The target was a lipocalin-like domain-containing protein from Bacteroidota, possibly represented here by a single domain. The site lay mostly on its β-strands, where aromatic side chains sat among charged ones, and took in an adjoining loop. The binder was a 112-residue nanobody. Everything said here about structures and binding outcomes comes from computed predictions, not measurements.

Target sequence: MEVYQNLLEGIQGKWNCTKAINQYSDQSLNIEFSLLISENLISRSGQGDQYWPSISNFELVGSIKDGYFYREDGCFLQVKSLTENQMVIELSHKSSEGQLIINNFTFTRDRE

Starting nanobody: EVQLVESGGGLVQAGGSLRLSCVASGINIGNSIMAWYRQPPGNERDWVATIKDVIIPYADSVKGRFTVSRDNAKNTLYLQMNSLEPEDTATYYCWDKNNKIWGQGTLVTVSS

The predicted pose of the binder on its target:
């Protein structure tokens, strides 16, 4: 069984963000949003334009077993954990001031 | 013409350290997405780390032990490898994502 197929299949679908925190400060971002992941596209509904574009492409970085993806706007994503109903993504991006920003987003699958 | 030349490989005891270098020509390494990969004997190339600007994702197997850095004035990418294990034995390559160019590799052998 290929690890790539399982991870890519597992992240597909609609996800509601239940927790969003800055990794460095542990402070909540206080945003409500959902993602729809379809093939190589991620689209956002709701708040959080600063972190998640309305729609973006992503591609695998290195090996699927590490769960890293490059989002076309210059951010890196790591799928830190994935179960049938929960997913945690670490988002790494550069602030407008040139600083590394790392946020962790916890999602619950939307059963629609 | 883009060229990448790795160096710094060698034989080291488990628990030891090595610093690899990748000297680039034909590109500005500071504006590039660069990566380190490794190929253990008889196996496929495995991703080690990627650097884009201030964002440096690492494979889980090397997090906390390996550090990527660069010197833009020397157009050189570095891989500092600490707490080496026999499983780190591999030929290490640097890679330029934009031009899809590999270096020739440098062999690292970690003895138990």
């Amino acid at each position: 069984m290929e690890v790539y197929q399982n991870l890519l299949e597992g992240i597909q679908g609609k996800w509601n963000c239940t927790k969003a925190i800055n990794q460095y400060s542990d402070q909540s971002l206080n945003i409500e949003f959902s993602l729809l992941i379809s093939e190589n596209l991620i689209s956002r509904s709701g708040q959080g334009d600063q972190y998640w574009p309305s729609i973006s492409n992503f591609e695998l970085v290195g090996s699927i077993k590490d769960g890293y993806f490059y989002r076309e706007d210059g951010c890196f994503l790591q799928v830190k954990s994935l179960t049938e109903n929960q997913m945690v993504i670490e988002l790494s991006h550069k602030s407008s001031e040139g600083q590394l920003i790392i946020n962790n987003f916890t999602f619950t699958r939307d059963r629609e | 013409e883009v060229q990448l030349v790795e160096s710094g490989g060698g034989l080291v005891q488990a628990g030891g350290s090595l610093r690899l270098s990748c000297v680039a020509s034909g590109i500005n390494i500071g504006n590039s997405i660069m990566a380190w990969y490794r190929q253990p004997p008889g196996n496929e190339r495995d991703w080690v780390a990627t650097i884009k600007d201030v964002i440096i994702p690492y494979a889980d197997s090397v997090k906390g032990r390996f550090t990527v850095s660069r010197d833009n004035a020397k157009n050189t990418l570095y891989l500092q490898m600490n707490s080496l294990e026999p499983e780190d034995t591999a030929t290490y390559y640097c890679w330029d994502k934009n031009n899809k160019i590999w270096g020739q590799g440098t062999l690292v052998t970690v003895s138990s």

Residues are numbered sequentially along each chain, not by an antibody scheme. At the start, the nanobody's CDR1 and CDR2 loops lay against the target's Tyr68, Tyr70 and Phe76, with CDR2 extending to Lys94 and Leu100. Framework residues met the target around Asp66, and CDR3 reached its Glu59. Each trial edited the parent sequence, meaning the best design up to that point.

## Trial 1: Positions 30 and 55

Gly30→Glu in CDR1 with Ile55→Phe in CDR2 ranked worse than the parent sequence. Neither residue at position 30 made steady contact. Phe55 kept isoleucine's contacts with the target's Phe76, Ser92 and His93 and added Leu100, but the binder's Thr50 lost Phe76. The larger ring may have displaced the loop, though the edits were not tested separately.

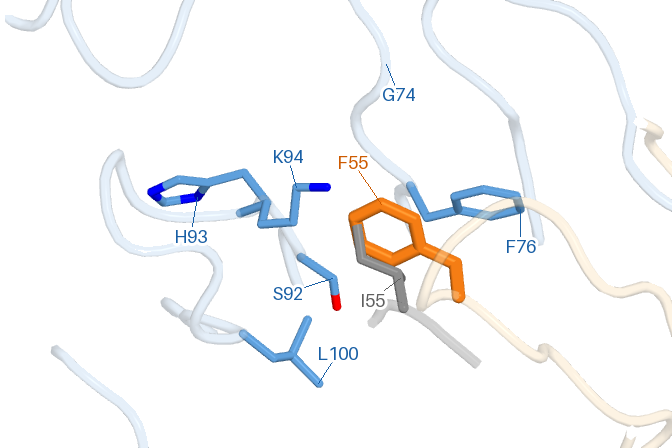
Ile55→Phe near the target's Phe76, Ser92, His93 and Leu100, with the old side chain gray, the new one orange and target residues blue. Throughout, dashed lines are the polar contacts of just the one model drawn; the text counts only contacts that most of the models share.

## Trial 2: Positions 54 and 58

Val54→Ala and Tyr58→Ala, both in CDR2, were predicted to be very harmful. No reliable complex emerged. Val54 had rested against the target's Lys94 and Leu100, while Tyr58 only grazed its Tyr68. Trimming them may have removed interface packing, support for the loop, or both.

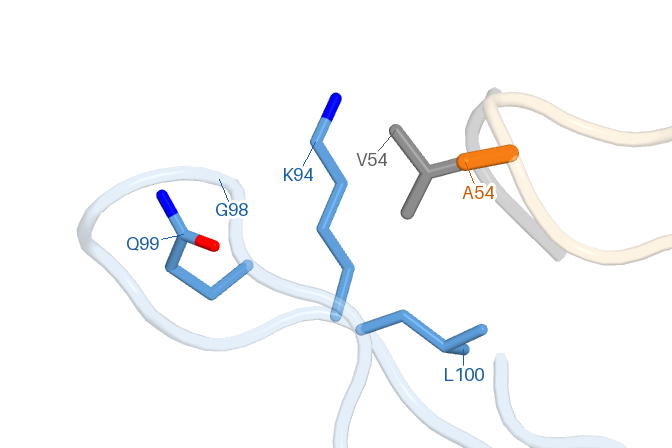
Val54→Ala beside the target's Lys94 and Leu100.

## Trial 3: Positions 54 and 59

Val54→Thr with Ala59→Arg ranked far worse, and the binder's placement became uncertain. Threonine brought a hydroxyl to a position facing the target's nonpolar Leu100. Arginine put a long, charged chain where a small CDR2 residue had brushed the target's Asp66. Either could have been responsible.

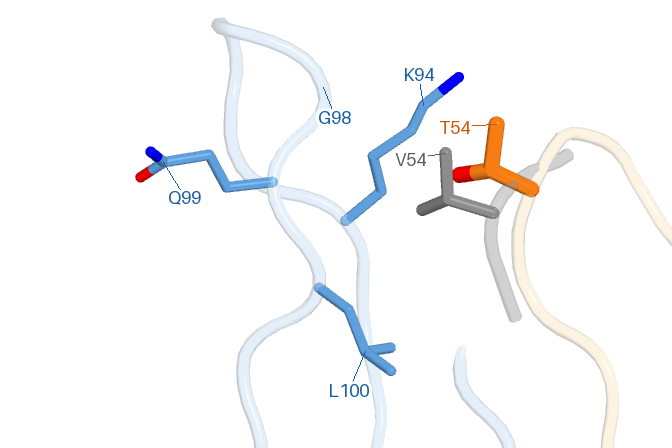
Val54→Thr near the target's Lys94 and Leu100.

## Trial 4: Position 55

Ile55→Thr alone was predicted to weaken binding greatly. Isoleucine had nestled against the target's Phe76, Ser92 and His93, whereas the variant had no dependable docking position. The shorter, polar side chain probably filled this space poorly.

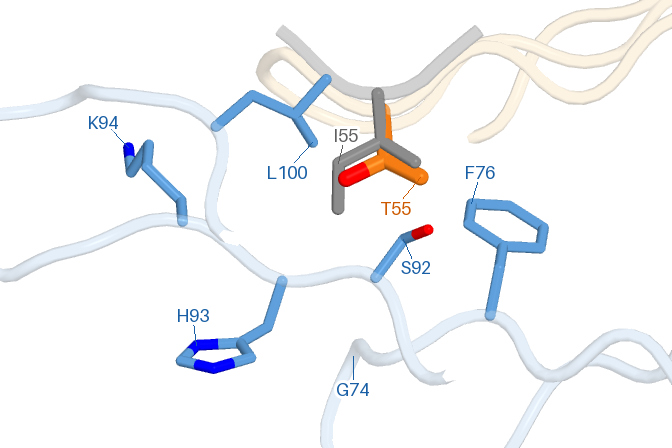
Ile55→Thr among the target's Phe76, Ser92 and His93.

## Trial 5: Position 50

Thr50→Met in CDR2 was predicted to be helpful and entered the parent sequence. Threonine had touched only the target's Phe76, while methionine also reached Val61, which the binder's Trp47 no longer contacted. A long, flexible, nonpolar chain plausibly suited the gap between these hydrophobic residues. The binder's Asp46 also gained a hydrogen bond to the target's Ser63 and a salt bridge to its Lys65.

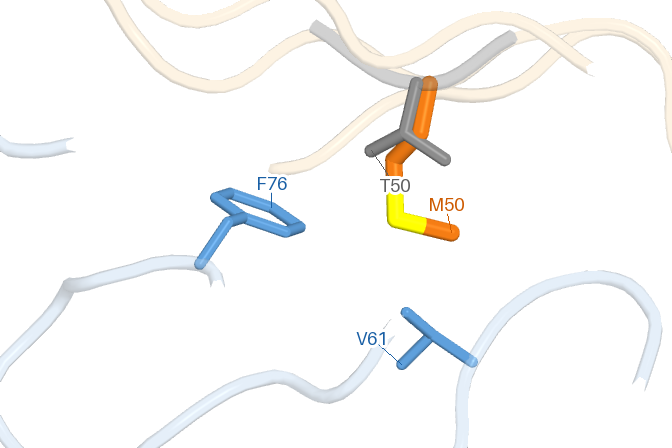
Thr50→Met with the target's Val61 and Phe76.

## Trial 6: Position 33

With Ile33→Lys in CDR1, the design ranked far worse. Isoleucine had lain against the target's Tyr70, and the lysine variant could not be placed with confidence. Setting a charge against this aromatic patch probably cost too much in lost hydration.

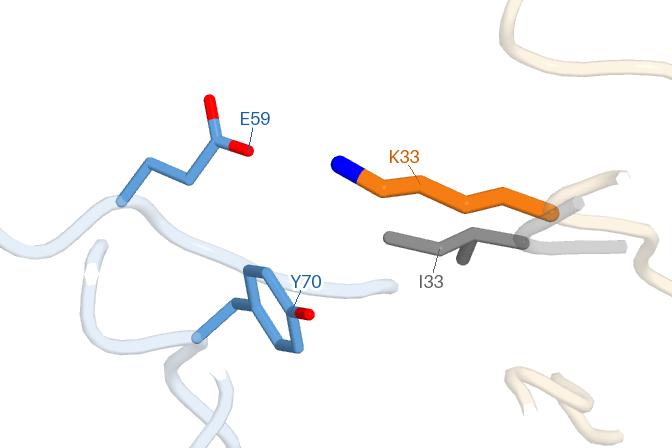
Ile33→Lys near the target's Tyr70 and Glu59.

## Trial 7: Positions 33 and 55

Ile33→Leu with Ile55→Thr was predicted to be strongly harmful. Leu33 kept the target's Tyr70 and added Phe76, while Thr55 exchanged His93 for Leu100. The binder's Lys63 lost its hydrogen bond to the target's Tyr68. Given trial 4, threonine was the likelier cause.

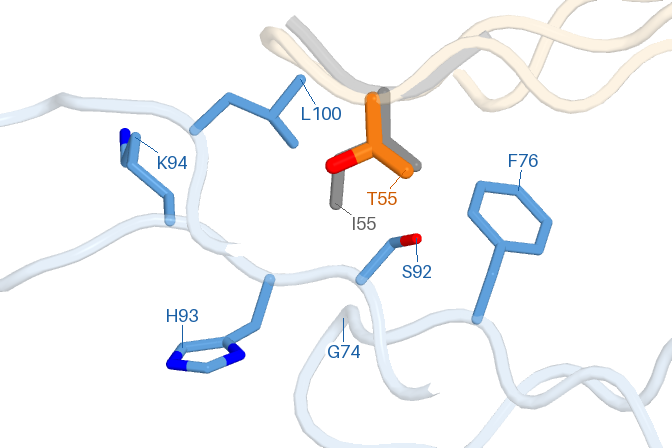
Ile55→Thr near the target's Phe76, Ser92, His93 and Leu100.

## Trial 8: Positions 54 and 58

Val54→Thr and Tyr58→Lys together ranked far below the parent sequence. No trustworthy arrangement of the complex remained. As in trial 2, the edits altered both the residue facing the target's Lys94 and Leu100 and the ring skimming its Tyr68, so their effects could not be separated.

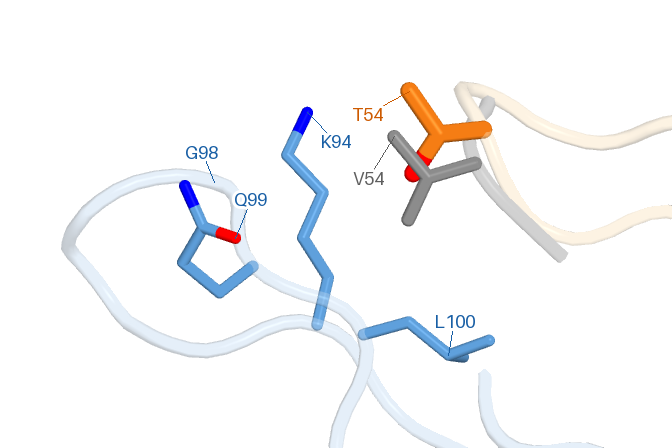
Val54→Thr next to the target's Lys94 and Leu100.

## Trial 9: Positions 57 and 58

Pro57→Ala with Tyr58→Asn was predicted to weaken binding substantially. Ala57 still met the target's Tyr68 and Phe76, and Asn58 still grazed Tyr68. However, the binder's Asp46 lost its links to the target's Ser63 and Lys65, and the binder's Lys52 left Tyr70. Removing a rigid proline and an aromatic neighbour may have loosened CDR2.

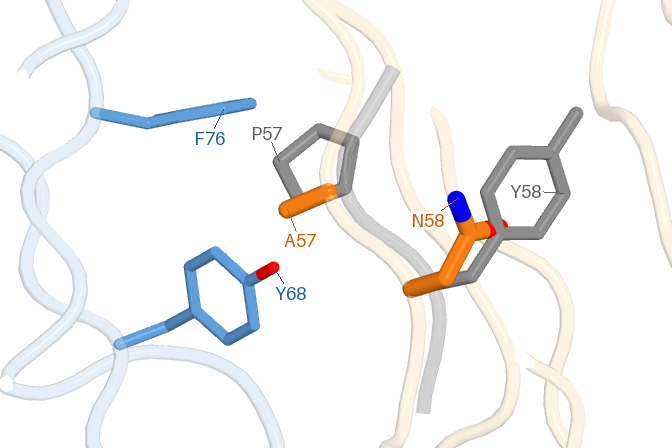
Pro57→Ala and Tyr58→Asn by the target's Tyr68 and Phe76.

## Trial 10: Position 55

Ile55→Val ranked far worse. Valine retained the target's Phe76, Ser92 and His93 and added Leu100, while the binder's Asp46 lost its hydrogen bond to the target's Ser63. These changes hardly explained so large a drop, but a side chain one carbon shorter may have fitted less snugly.

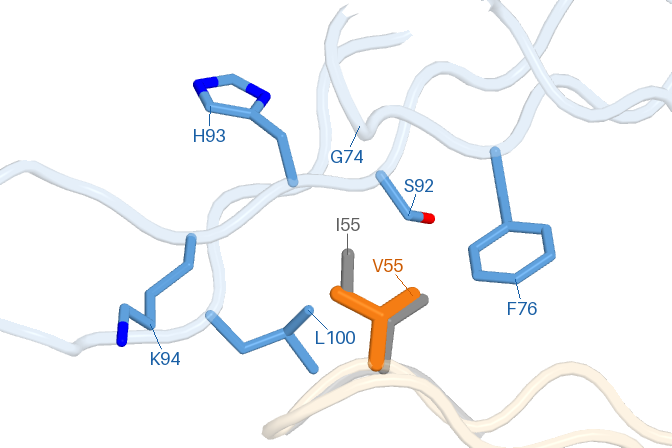
Ile55→Val among the target's Phe76, Ser92, His93 and Leu100.

## Trial 11: Positions 50 and 52

Met50→Thr with Lys52→His in CDR2 was predicted to be harmful. His52 hydrogen-bonded to the backbone of the target's Gly74 but gave up lysine's packing on Tyr70 and Phe76. Thr50 ceded the target's Val61 to the binder's Trp47, and the polar links from the binder's Asp46 disappeared, although its Lys97 gained contact with Tyr70. Undoing trial 5 could itself explain the decline, leaving histidine's effect unclear.

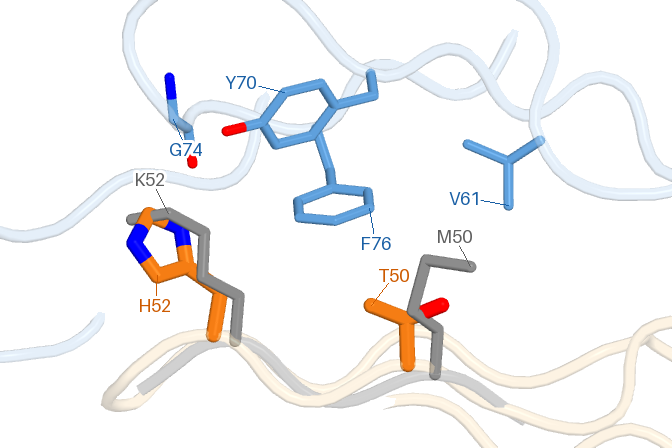
Lys52→His and Met50→Thr with the target's Val61, Tyr70, Gly74 and Phe76.

## Trial 12: Positions 33 and 97

Ile33→Met with Lys97→Arg in CDR3 was predicted to strengthen binding, and both edits were carried forward. Met33 spanned the target's Tyr70 and Phe76, where isoleucine had reached only Tyr70. Arg97 preserved the salt bridge to the target's Glu59. Methionine's pliable chain suits aromatic surfaces and arginine pairs well with carboxylates, so either may have contributed.

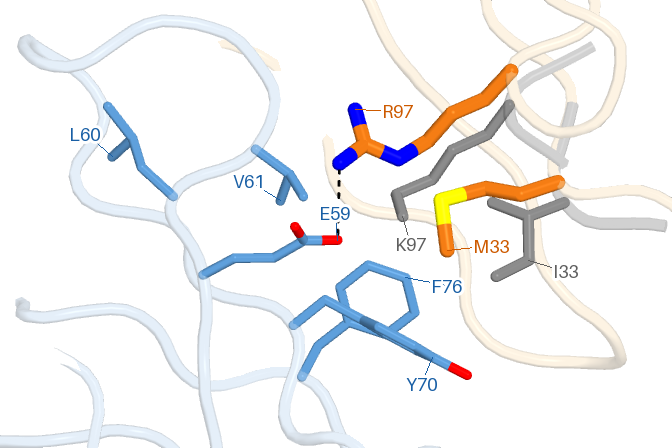
Lys97→Arg and Ile33→Met near the target's Glu59, Tyr70 and Phe76.

## Trial 13: Positions 33 and 54

The pair Met33→Tyr and Val54→Ile ranked much worse. Tyr33 kept the target's Tyr70 and Phe76, and Ile54 added Gln99 to valine's contacts with Lys94 and Leu100. The contacts did not account for the loss, although a rigid ring at position 33 may have fitted awkwardly.

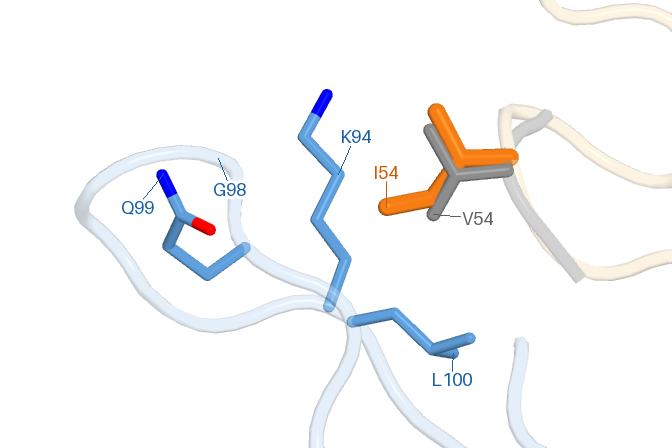
Val54→Ile beside the target's Lys94, Gln99 and Leu100.

## Trial 14: Position 55

Ile55→Val, now in the parent sequence carrying Met33 and Arg97, was predicted to be very harmful. Valine again kept the target's Phe76, Ser92 and His93 and picked up Leu100. Touching more residues evidently did not guarantee a better fit.

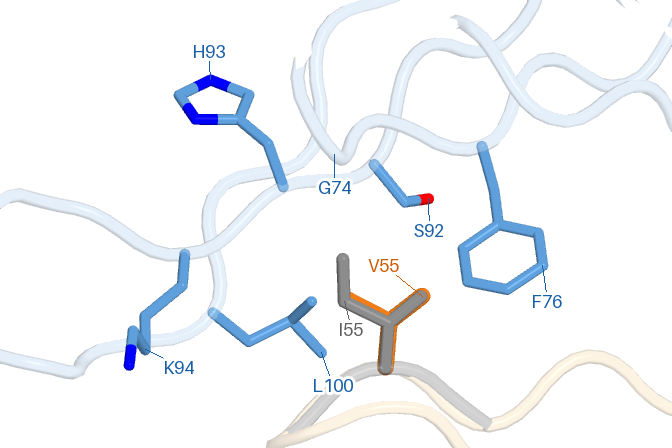
Ile55→Val with the target's Phe76, Ser92, His93 and Leu100.

## Trial 15: Positions 52 and 54

Lys52→Gln with Val54→Ile ranked better and became the new parent sequence. Lys52 had by then touched only the target's Phe76, whereas neutral Gln52 lay against Tyr70 as well, perhaps at a lower cost of burial. Ile54 reached the target's Gln99 alongside Lys94 and Leu100. Neither edit could take sole credit, but the result pointed to Tyr33 as the likelier liability in trial 13.

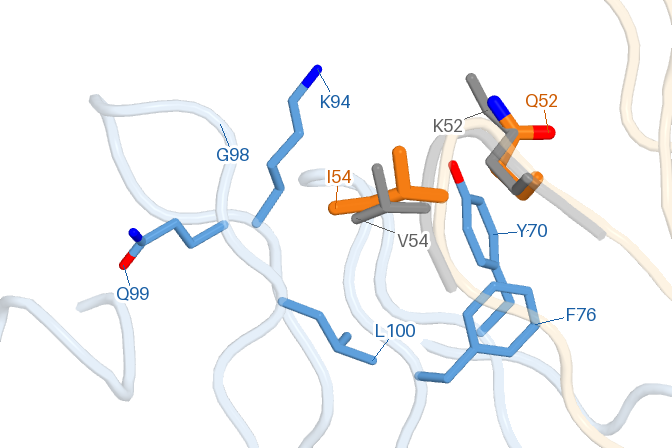
Val54→Ile and Lys52→Gln with the target's Tyr70, Phe76, Lys94, Gln99 and Leu100.

## Trial 16: Position 55

In this parent sequence, Ile55→Val was predicted to weaken binding sharply. Valine held the target's Phe76 and His93 but traded Ser92 for Leu100, and the binder's Asp46 gained a salt bridge to the target's Lys65. The same result in three backgrounds suggested a need for isoleucine's particular length and shape.

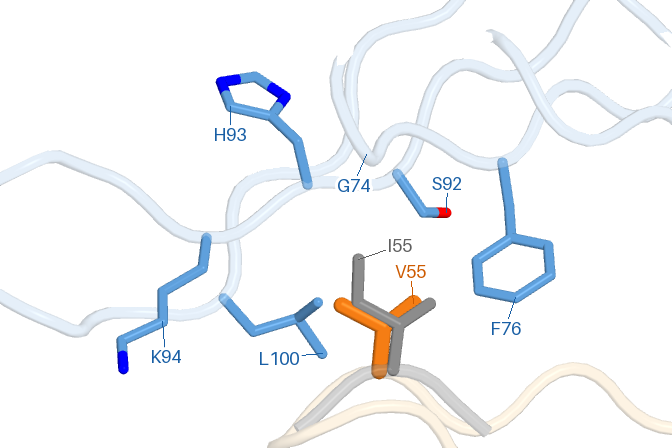
Ile55→Val near the target's Phe76, Ser92, His93 and Leu100.

## Trial 17: Position 50

Met50→Tyr ranked far worse. Tyrosine kept the target's Val61 and Phe76 and added a hydrogen bond to the backbone of Gly62. At the target's Ser63, the binder's Asp46 gained a hydrogen bond while its Trp47 lost packing. The stiff ring may have crowded a space that methionine could adapt to.

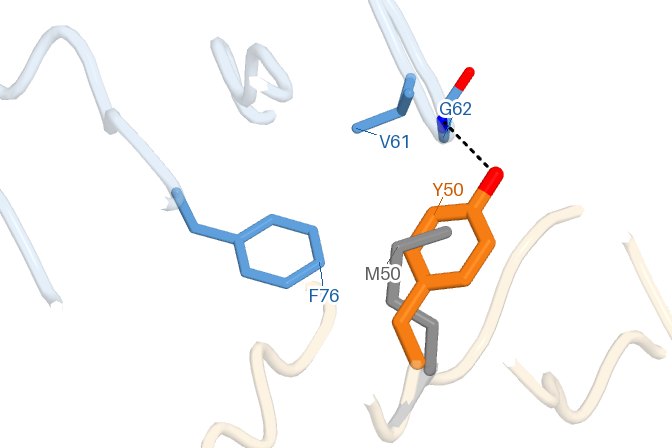
Met50→Tyr with the target's Val61, Gly62 and Phe76.

## Trial 18: Positions 50 and 56

Met50→Tyr with Ile56→Ala in CDR2 was predicted to be strongly harmful. The changes of trial 17 recurred, and the binder's Ile55 also touched the target's Leu100. Position 56 made no lasting contact with either side chain, so tyrosine was probably the main cause.

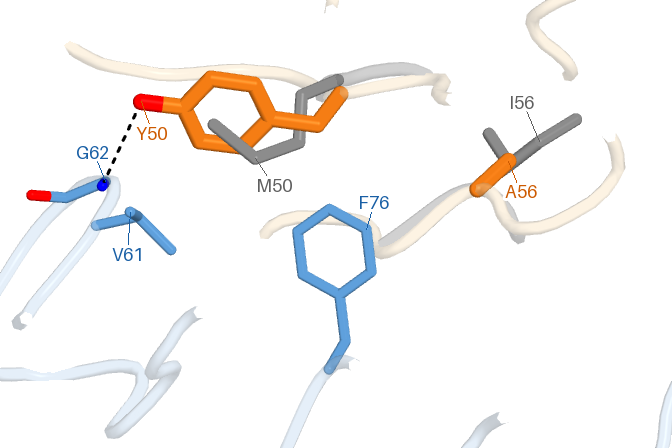
Met50→Tyr and Ile56→Ala, shown with the target's Val61, Gly62 and Phe76.

## The final design

The best design came from trial 15 and carried Ile33→Met, Thr50→Met, Lys52→Gln, Val54→Ile and Lys97→Arg. It ranked far better than the starting nanobody, and its interface was predicted with confidence.

Final nanobody: EVQLVESGGGLVQAGGSLRLSCVASGINIGNSMMAWYRQPPGNERDWVAMIQDIIIPYADSVKGRFTVSRDNAKNTLYLQMNSLEPEDTATYYCWDRNNKIWGQGTLVTVSS

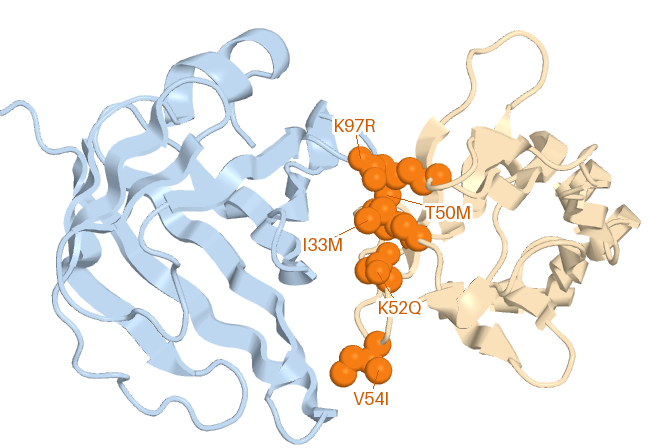
The whole final complex, with the target pale blue, the binder pale orange and the side chains that differ from the start as orange spheres.

## What the target wants

The predictions favored close, largely nonpolar packing around the target's Phe76 and its neighbours Tyr68 and Tyr70. On the binder, this meant flexible methionines at positions 33 and 50, neutral glutamine at 52, isoleucine at 55 and the original Pro57 and Tyr58. Isoleucine at 54 extended the packing to the target's Lys94, Gln99 and Leu100. The choices at 33, 52, 54, 57 and 58 rested on paired edits and were less certain.

Around this core, the favored design kept salt bridges from its Asp53 to the target's Lys94 and from its Arg97 to the target's Glu59. Its framework residues Trp47, Asp60 and Lys63, never edited, held the region around the target's Asp66 and Tyr68.

The predictions argued against valine or threonine at binder position 55, tyrosine at 50 and lysine at 33. More tentatively, they disfavored tyrosine at 33, phenylalanine at 55, small or polar residues at 54, and replacing Pro57 or Tyr58. An extra contact or hydrogen bond was no assurance of stronger predicted binding, and side-chain shape appeared to matter more.